The target was a DUF4160 domain-containing protein from Bacillota.

Target sequence: MPELCRFYNIVIKMIYSDNGQHNKPHFHVYYAEFEASVGVDGELLAGSLPVKQLKLVQAWAAIHEEELYKAWNMAVKNVPFGKIEPLR

Starting minibinder sequence: NNLEREERLRKIKEARIEMRKVFNELEKKEEISMKEVLIAAFYLYDFIKDIDGKDKADEFILELMKFETPEERFEFAKKVVKKYEEKYEELQ

All structures and effects on binding described here were computed, and none was tested by experiment.

## Mutant 1: position 54

The mutation was K to Y at position 54, in the binder's third helix, where lysine formed a salt bridge with target E65. Binding was predicted to weaken greatly relative to the starting design, which remained the reference. No reliable binding arrangement emerged. Tyrosine carries no positive charge, so loss of the ion pair was a likely cause.

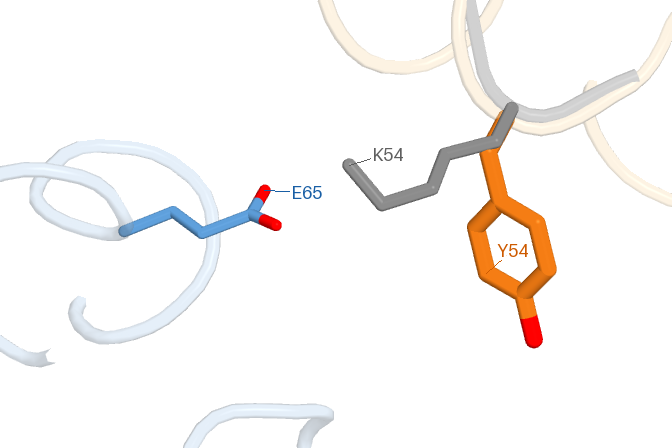
K to Y at position 54 beside target E65, overlaid on the reference pose, with the old side chain gray, the new one orange and the target blue. These views use one predicted model apiece and draw its polar contacts as dashes; the text goes by what most predictions agree on, which may be fewer bonds.

## Mutant 2: positions 38, 42, 45 and 58

This mutant combined L to K at position 38, F to W at 42, Y to W at 45 and D to E at 58. In the binder's second helix, L38 had rested on target Y8 and L87, F42 on target K55, Q58 and A59, and Y45 on target A62. Binder D58 lay near the like charge of target E65.

In prediction, the mutant fell far short of the reference, and its placement was uncertain. A charge among nonpolar groups or crowding by the tryptophans could have been responsible, but the effects were inseparable.

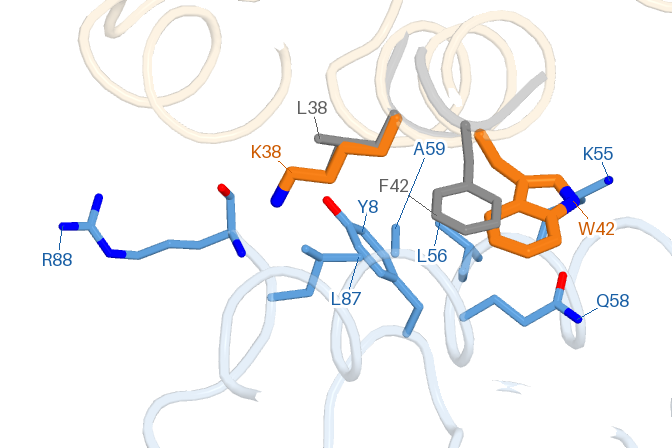
F to W at position 42 and L to K at 38, overlaid on the reference pose near target Y8, K55, L56, Q58, A59 and L87.

## Mutant 3: position 45

Y to G at position 45 removed the ring that lay against target A62. The computed call was that binding was sharply down, and the complex had no dependable geometry. Glycine probably left the alanine uncovered, and its flexibility may also have loosened the binder's second helix.

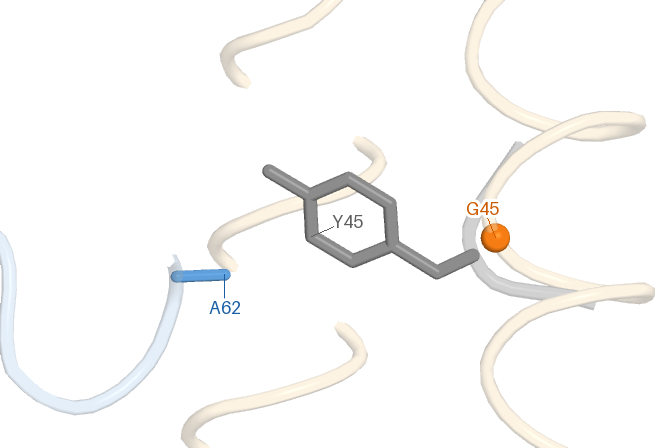
Y to G at position 45, beside target A62.

## Mutant 4: position 54

K to H at position 54 replaced the salt-bridge partner of target E65. Introduced into the binder, it was a major predicted setback. Histidine only grazed E65. Shorter than lysine and mostly uncharged at neutral pH, it probably could not sustain the ion pair, consistent with the tyrosine result.

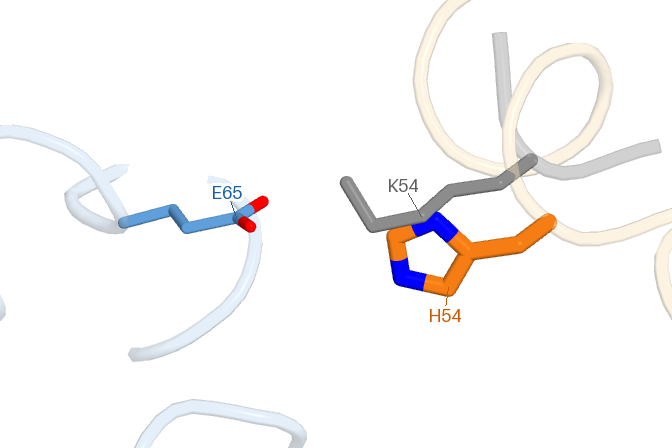
K to H at position 54, beside target E65.

## Mutant 5: position 90

E to D at position 90 shortened an acidic side chain in the binder's fourth helix that had no persistent contact with the target. Modeling suggested better binding, and this mutant became the reference. D90 also stayed clear of the target, so the contacts did not explain the gain.

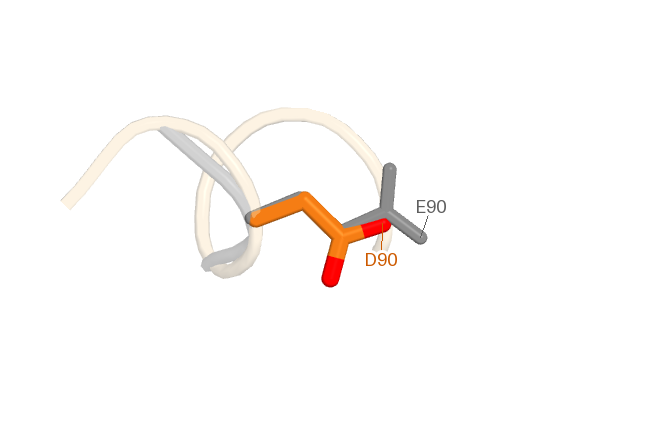
E to D at position 90, with no target residue near enough to be drawn.

## Mutant 6: position 35

K to E at position 35 reversed the charge of a second-helix residue that leaned on target Y8 and L56. Upon this mutation, the complex was predicted to form far more readily, and E35 was carried forward.

Glutamate kept the same packing partners, which pointed to charge as the difference. This region of the target carries K52 and K55, and removing a positive charge from the binder plausibly relieved repulsion.

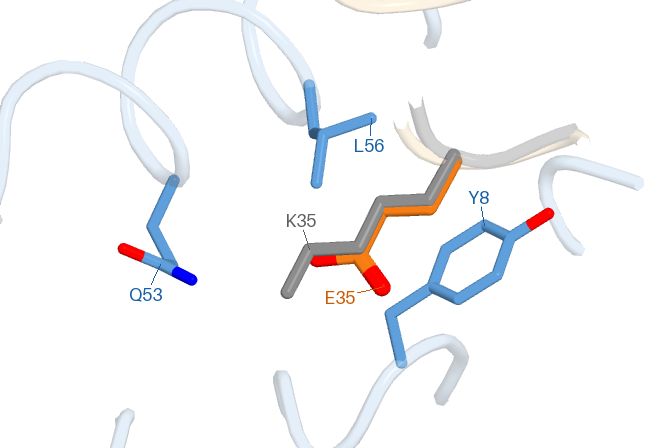
K to E at position 35, with target Y8, Q53 and L56.

## Mutant 7: positions 38, 39, 42 and 52

The mutations were L to I at position 38, I to A at 39, F to M at 42 and D to E at 52. Binder L38 had touched target Y8 and L87, I39 had covered target K52, K55 and L56, and F42 had met target K55, Q58 and A59. Binder D52 had no lasting contact. With these introduced, binding was expected to improve, and all four entered the reference.

I38 now lay on target L56 and L87, M42 kept the phenylalanine's partners, and A39 only brushed those of the isoleucine. Binder E52 remained outside the interface, while E35 gained a salt bridge to target K52. Reduced bulk may have let the helix settle and this pair form, although no single mutation could be credited.

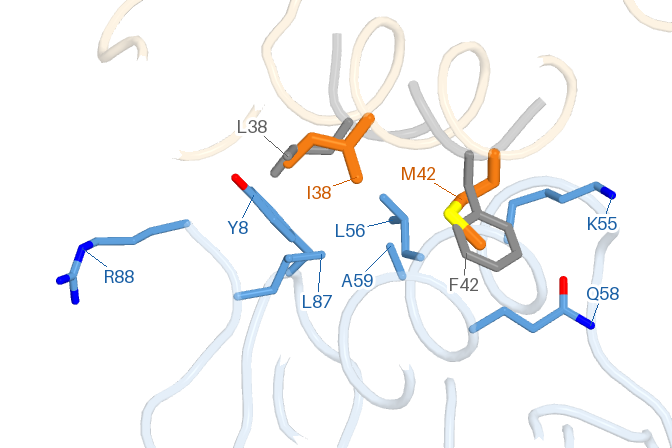
F to M at position 42 and L to I at 38, with target Y8, K55, L56, Q58, A59 and L87.

## Mutant 8: positions 35, 43, 45 and 73

This mutant carried E to Q at position 35, Y to D at 43, Y to M at 45 and R to Y at 73. Binder E35 had paired with target K52, Y43 and Y45 had rested on target K55 and A62 respectively, and R73, in the fourth helix, had hydrogen-bonded to the backbone of target R88.

The mutant greatly underperformed the reference in predicted binding and found no convincing position on the target. Losing aromatic packing and polar anchors together may have been too costly.

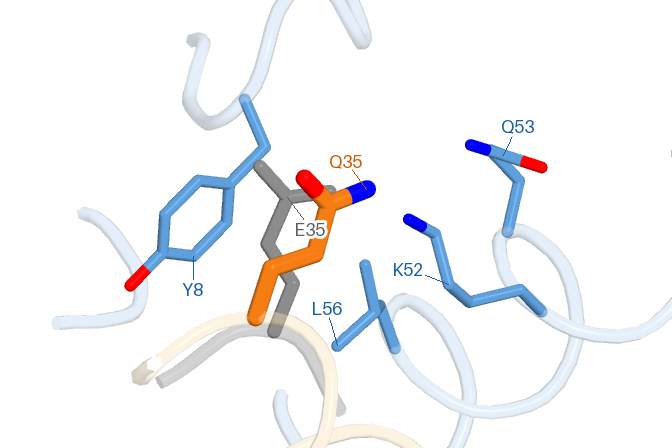
E to Q at position 35, overlaid on the reference pose near target Y8, K52, Q53 and L56.

## Mutant 9: position 35

E to S at position 35 replaced the residue that bridged to target K52 and touched target Y8 and L56. The computed call was that binding was essentially flat, so E35 stayed. Serine still reached Y8 and L56 and made a hydrogen bond to K52. A neutral polar partner apparently sufficed, suggesting that the earlier gain owed more to removing lysine than to adding an acid.

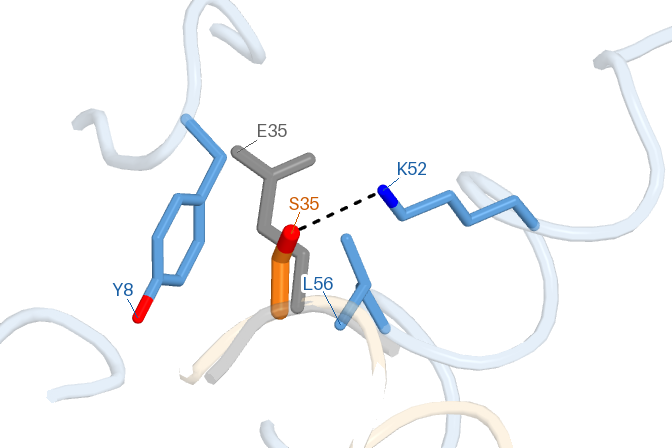
E to S at position 35, with target Y8, K52 and L56.

## Mutant 10: positions 34, 35, 38 and 62

The mutations were M to F at position 34, E to Y at 35, I to Y at 38 and L to V at 62. Binder M34 had skimmed target Y8 and R88, E35 had paired with target K52, I38 had sat on target L56 and L87, and L62 on target I63.

Together they were a severe predicted setback, leaving the binding mode unresolved. The clustered aromatic rings may have overfilled this end of the interface.

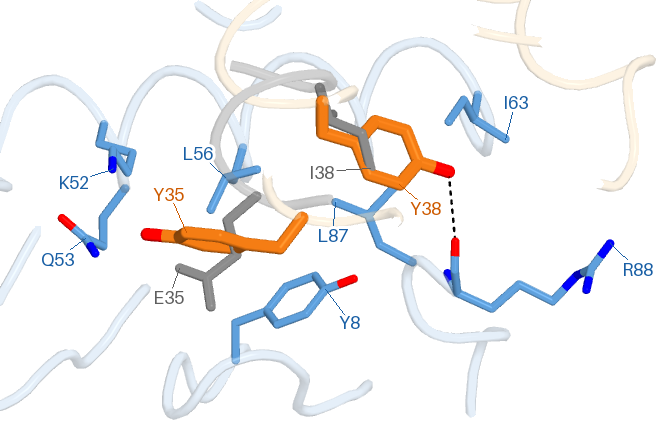
I to Y at position 38 and E to Y at 35, with target Y8, K52, Q53, L56, I63, L87 and R88.

## Mutant 11: positions 35, 38, 43 and 73

Here E to K at position 35 joined I to R at 38, Y to K at 43 and R to E at 73. The original residues had engaged, respectively, target K52, the L56 and L87 patch, K55 and the R88 backbone.

Modeling suggested much poorer binding, with no trustworthy pose. The new basic residues probably faced repulsion from the target's lysines, and glutamate could not donate arginine's hydrogen bond.

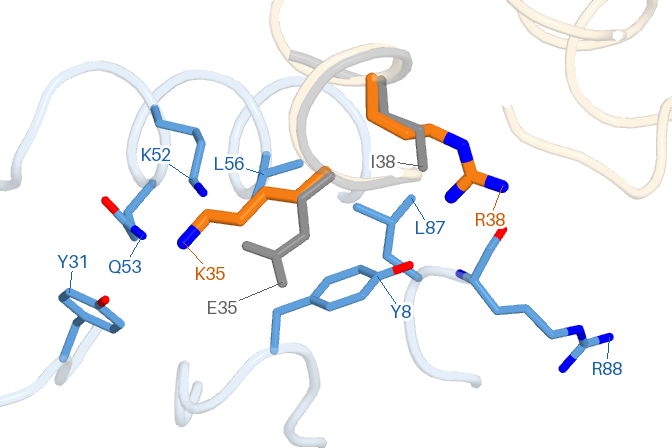
I to R at position 38 and E to K at 35, overlaid on the reference pose near target Y8, Y31, K52, L56 and L87.

## Mutant 12: positions 38, 43, 65 and 73

This mutant combined I to Y at position 38, Y to N at 43, M to I at 65 and R to D at 73. Binder I38 had contacted target L56 and L87, Y43 target K55, M65 target I63, and R73 the backbone of target R88. Upon these mutations, the complex was predicted to form far less readily.

The binder adopted a different pose. Y38 hydrogen-bonded to the backbone of target Q58 and A59, I65 moved onto target K55, L56 and L87, D73 paired with target K55, and N43 lost contact. The new interactions apparently did not make up for the original fit.

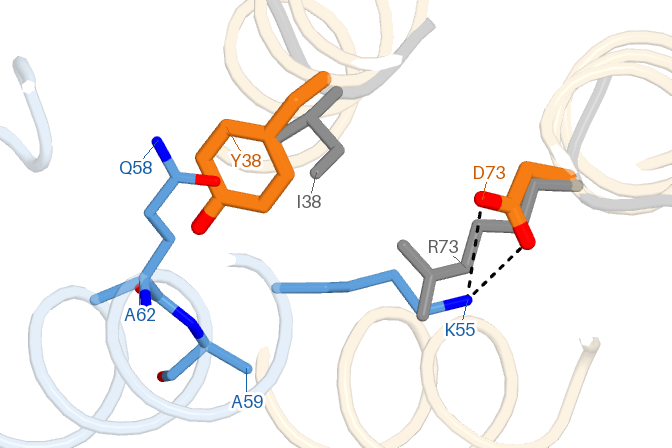
I to Y at position 38 and R to D at 73, with the old binder overlaid on the new pose near target K55, Q58, A59 and A62.

## Mutant 13: positions 34, 54, 62 and 65

The mutations were M to F at position 34, K to L at 54, L to I at 62 and M to Q at 65. Binder M34 had lightly touched target Y8 and R88, K54 had paired with target E65, and L62 and M65 had both covered target I63. With these introduced, binding was expected to weaken, and the reference was retained.

F34 and I38 gained packing against target R88, and Q65 hydrogen-bonded to its backbone while still touching target I63. L54 and I62, however, made no steady contact. The missing salt bridge was again a plausible cause, though it was not isolated here.

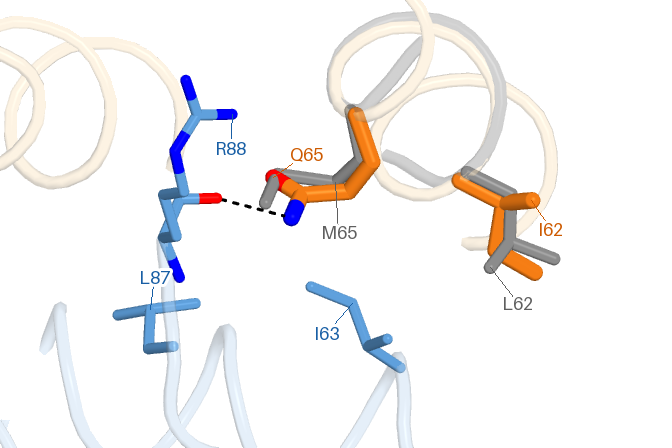
M to Q at position 65 and L to I at 62, with target I63, L87 and R88.

## Mutant 14: positions 39, 46, 61 and 90

This mutant carried A to I at position 39, D to E at 46, I to E at 61 and D to E at 90. Binder A39 had been in faint contact with target K52, K55 and L56, D46 had bridged to target K55, and I61 had rested on target I63. D90 lay outside the interface.

Its predicted binding trailed the reference by a wide margin, and no clear docking arrangement emerged. A carboxylate against the nonpolar target I63 was one suspect, but the mutant also reversed two previously retained mutations.

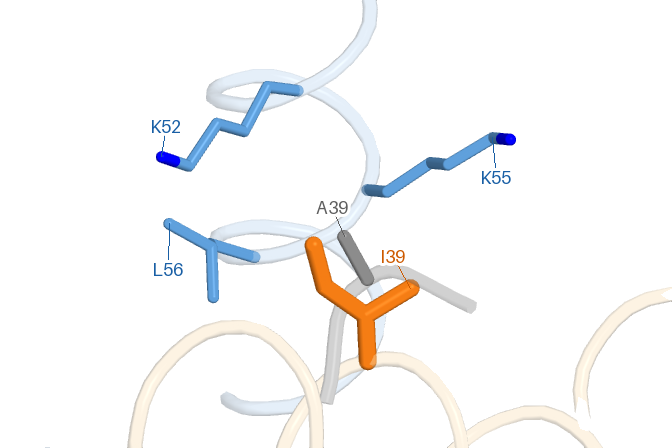
A to I at position 39, with target K52, K55 and L56.

## Mutant 15: position 62

L to V at position 62 shortened a third-helix side chain that touched target I63. The computed call was that binding was about level, and L62 stayed. Valine no longer held the contact, which thus seemed dispensable, perhaps because binder I61 and M65 also covered that residue.

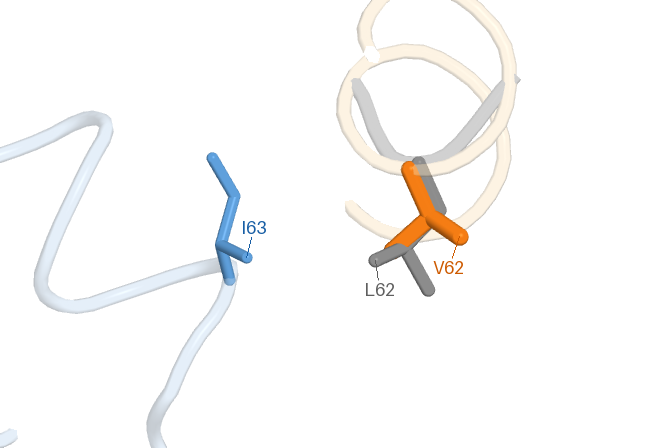
L to V at position 62, beside target I63.

## Mutant 16: position 35

E to D at position 35 shortened the acid that paired with target K52 and lay against target Y8 and L56. It was a roughly neutral change for predicted binding, and the reference stood. Aspartate preserved both the salt bridge and the packing, so exact length seemed to matter little.

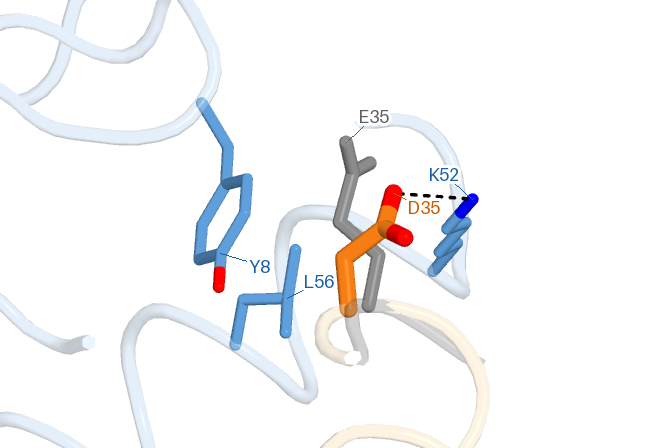
E to D at position 35, with target Y8, K52 and L56.

## Mutant 17: positions 34, 35, 38 and 42

The mutations were M to W at position 34, E to M at 35, I to V at 38 and M to Y at 42. Binder M34 had grazed target Y8 and R88, E35 had bridged to target K52, I38 had met target L56 and L87, and M42 had lain along target K55, Q58 and A59.

Modeling suggested far poorer binding, without a well-defined complex. Larger rings, reduced packing at position 38 and loss of the polar partner for target K52 could each have contributed.

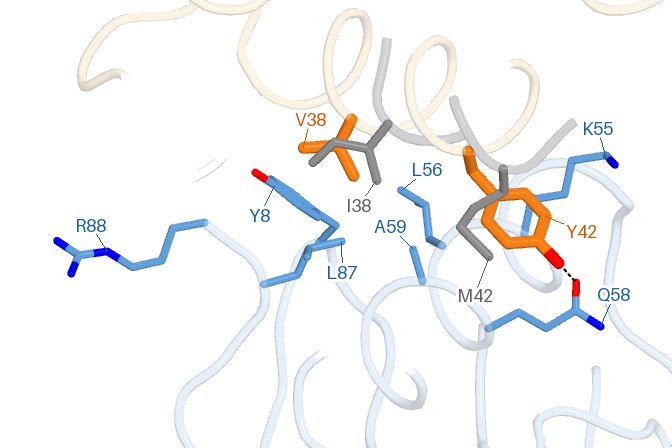
M to Y at position 42 and I to V at 38, with target Y8, K55, L56, Q58, A59 and L87.

## What the predictions favored

The best design was mutant 7, which had a confidently modeled interface and far better predicted binding than the start. It carried E35, I38, A39, M42, E52 and D90.

Final sequence: NNLEREERLRKIKEARIEMRKVFNELEKKEEISMEEVIAAAMYLYDFIKDIEGKDKADEFILELMKFETPEERFEFAKKVVKKYEEKYEDLQ

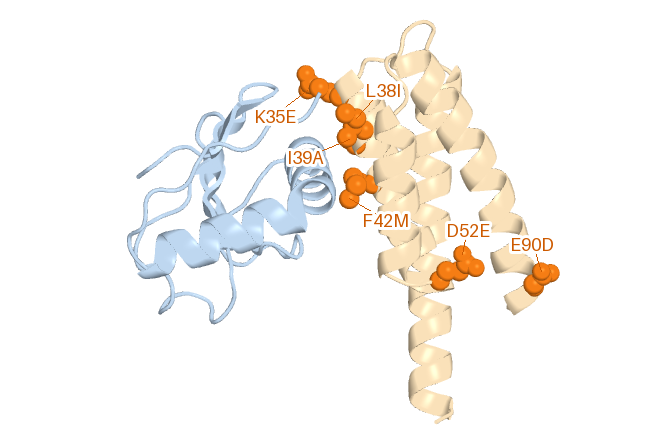
The whole final complex, with the target pale blue, the binder pale orange and side chains that differ from the start as orange spheres.

The predictions favored nonpolar packing bordered by complementary charges. Binder I38 lay on target L56 and L87, M42 and Y43 along target K55, Y45 on target A62, and I61 and M65 on target I63. Of these, only Y45 was tested alone, and removing its side chain was very costly. The neighboring contact from binder L62 was expendable.

Among polar contacts, the models favored lysine at binder position 54 opposite target E65, and glutamate, aspartate or serine at position 35 opposite target K52. The best design also retained binder D46 against target K55 and binder R73 at the backbone of target R88, although neither was varied alone.

The clearest things to avoid, by these predictions, were lysine at binder position 35, glycine at 45 and loss of the positive charge at 54. Charged residues at 38 or 61, and tyrosine at 38, were also suspect, but appeared only in combination with other mutations.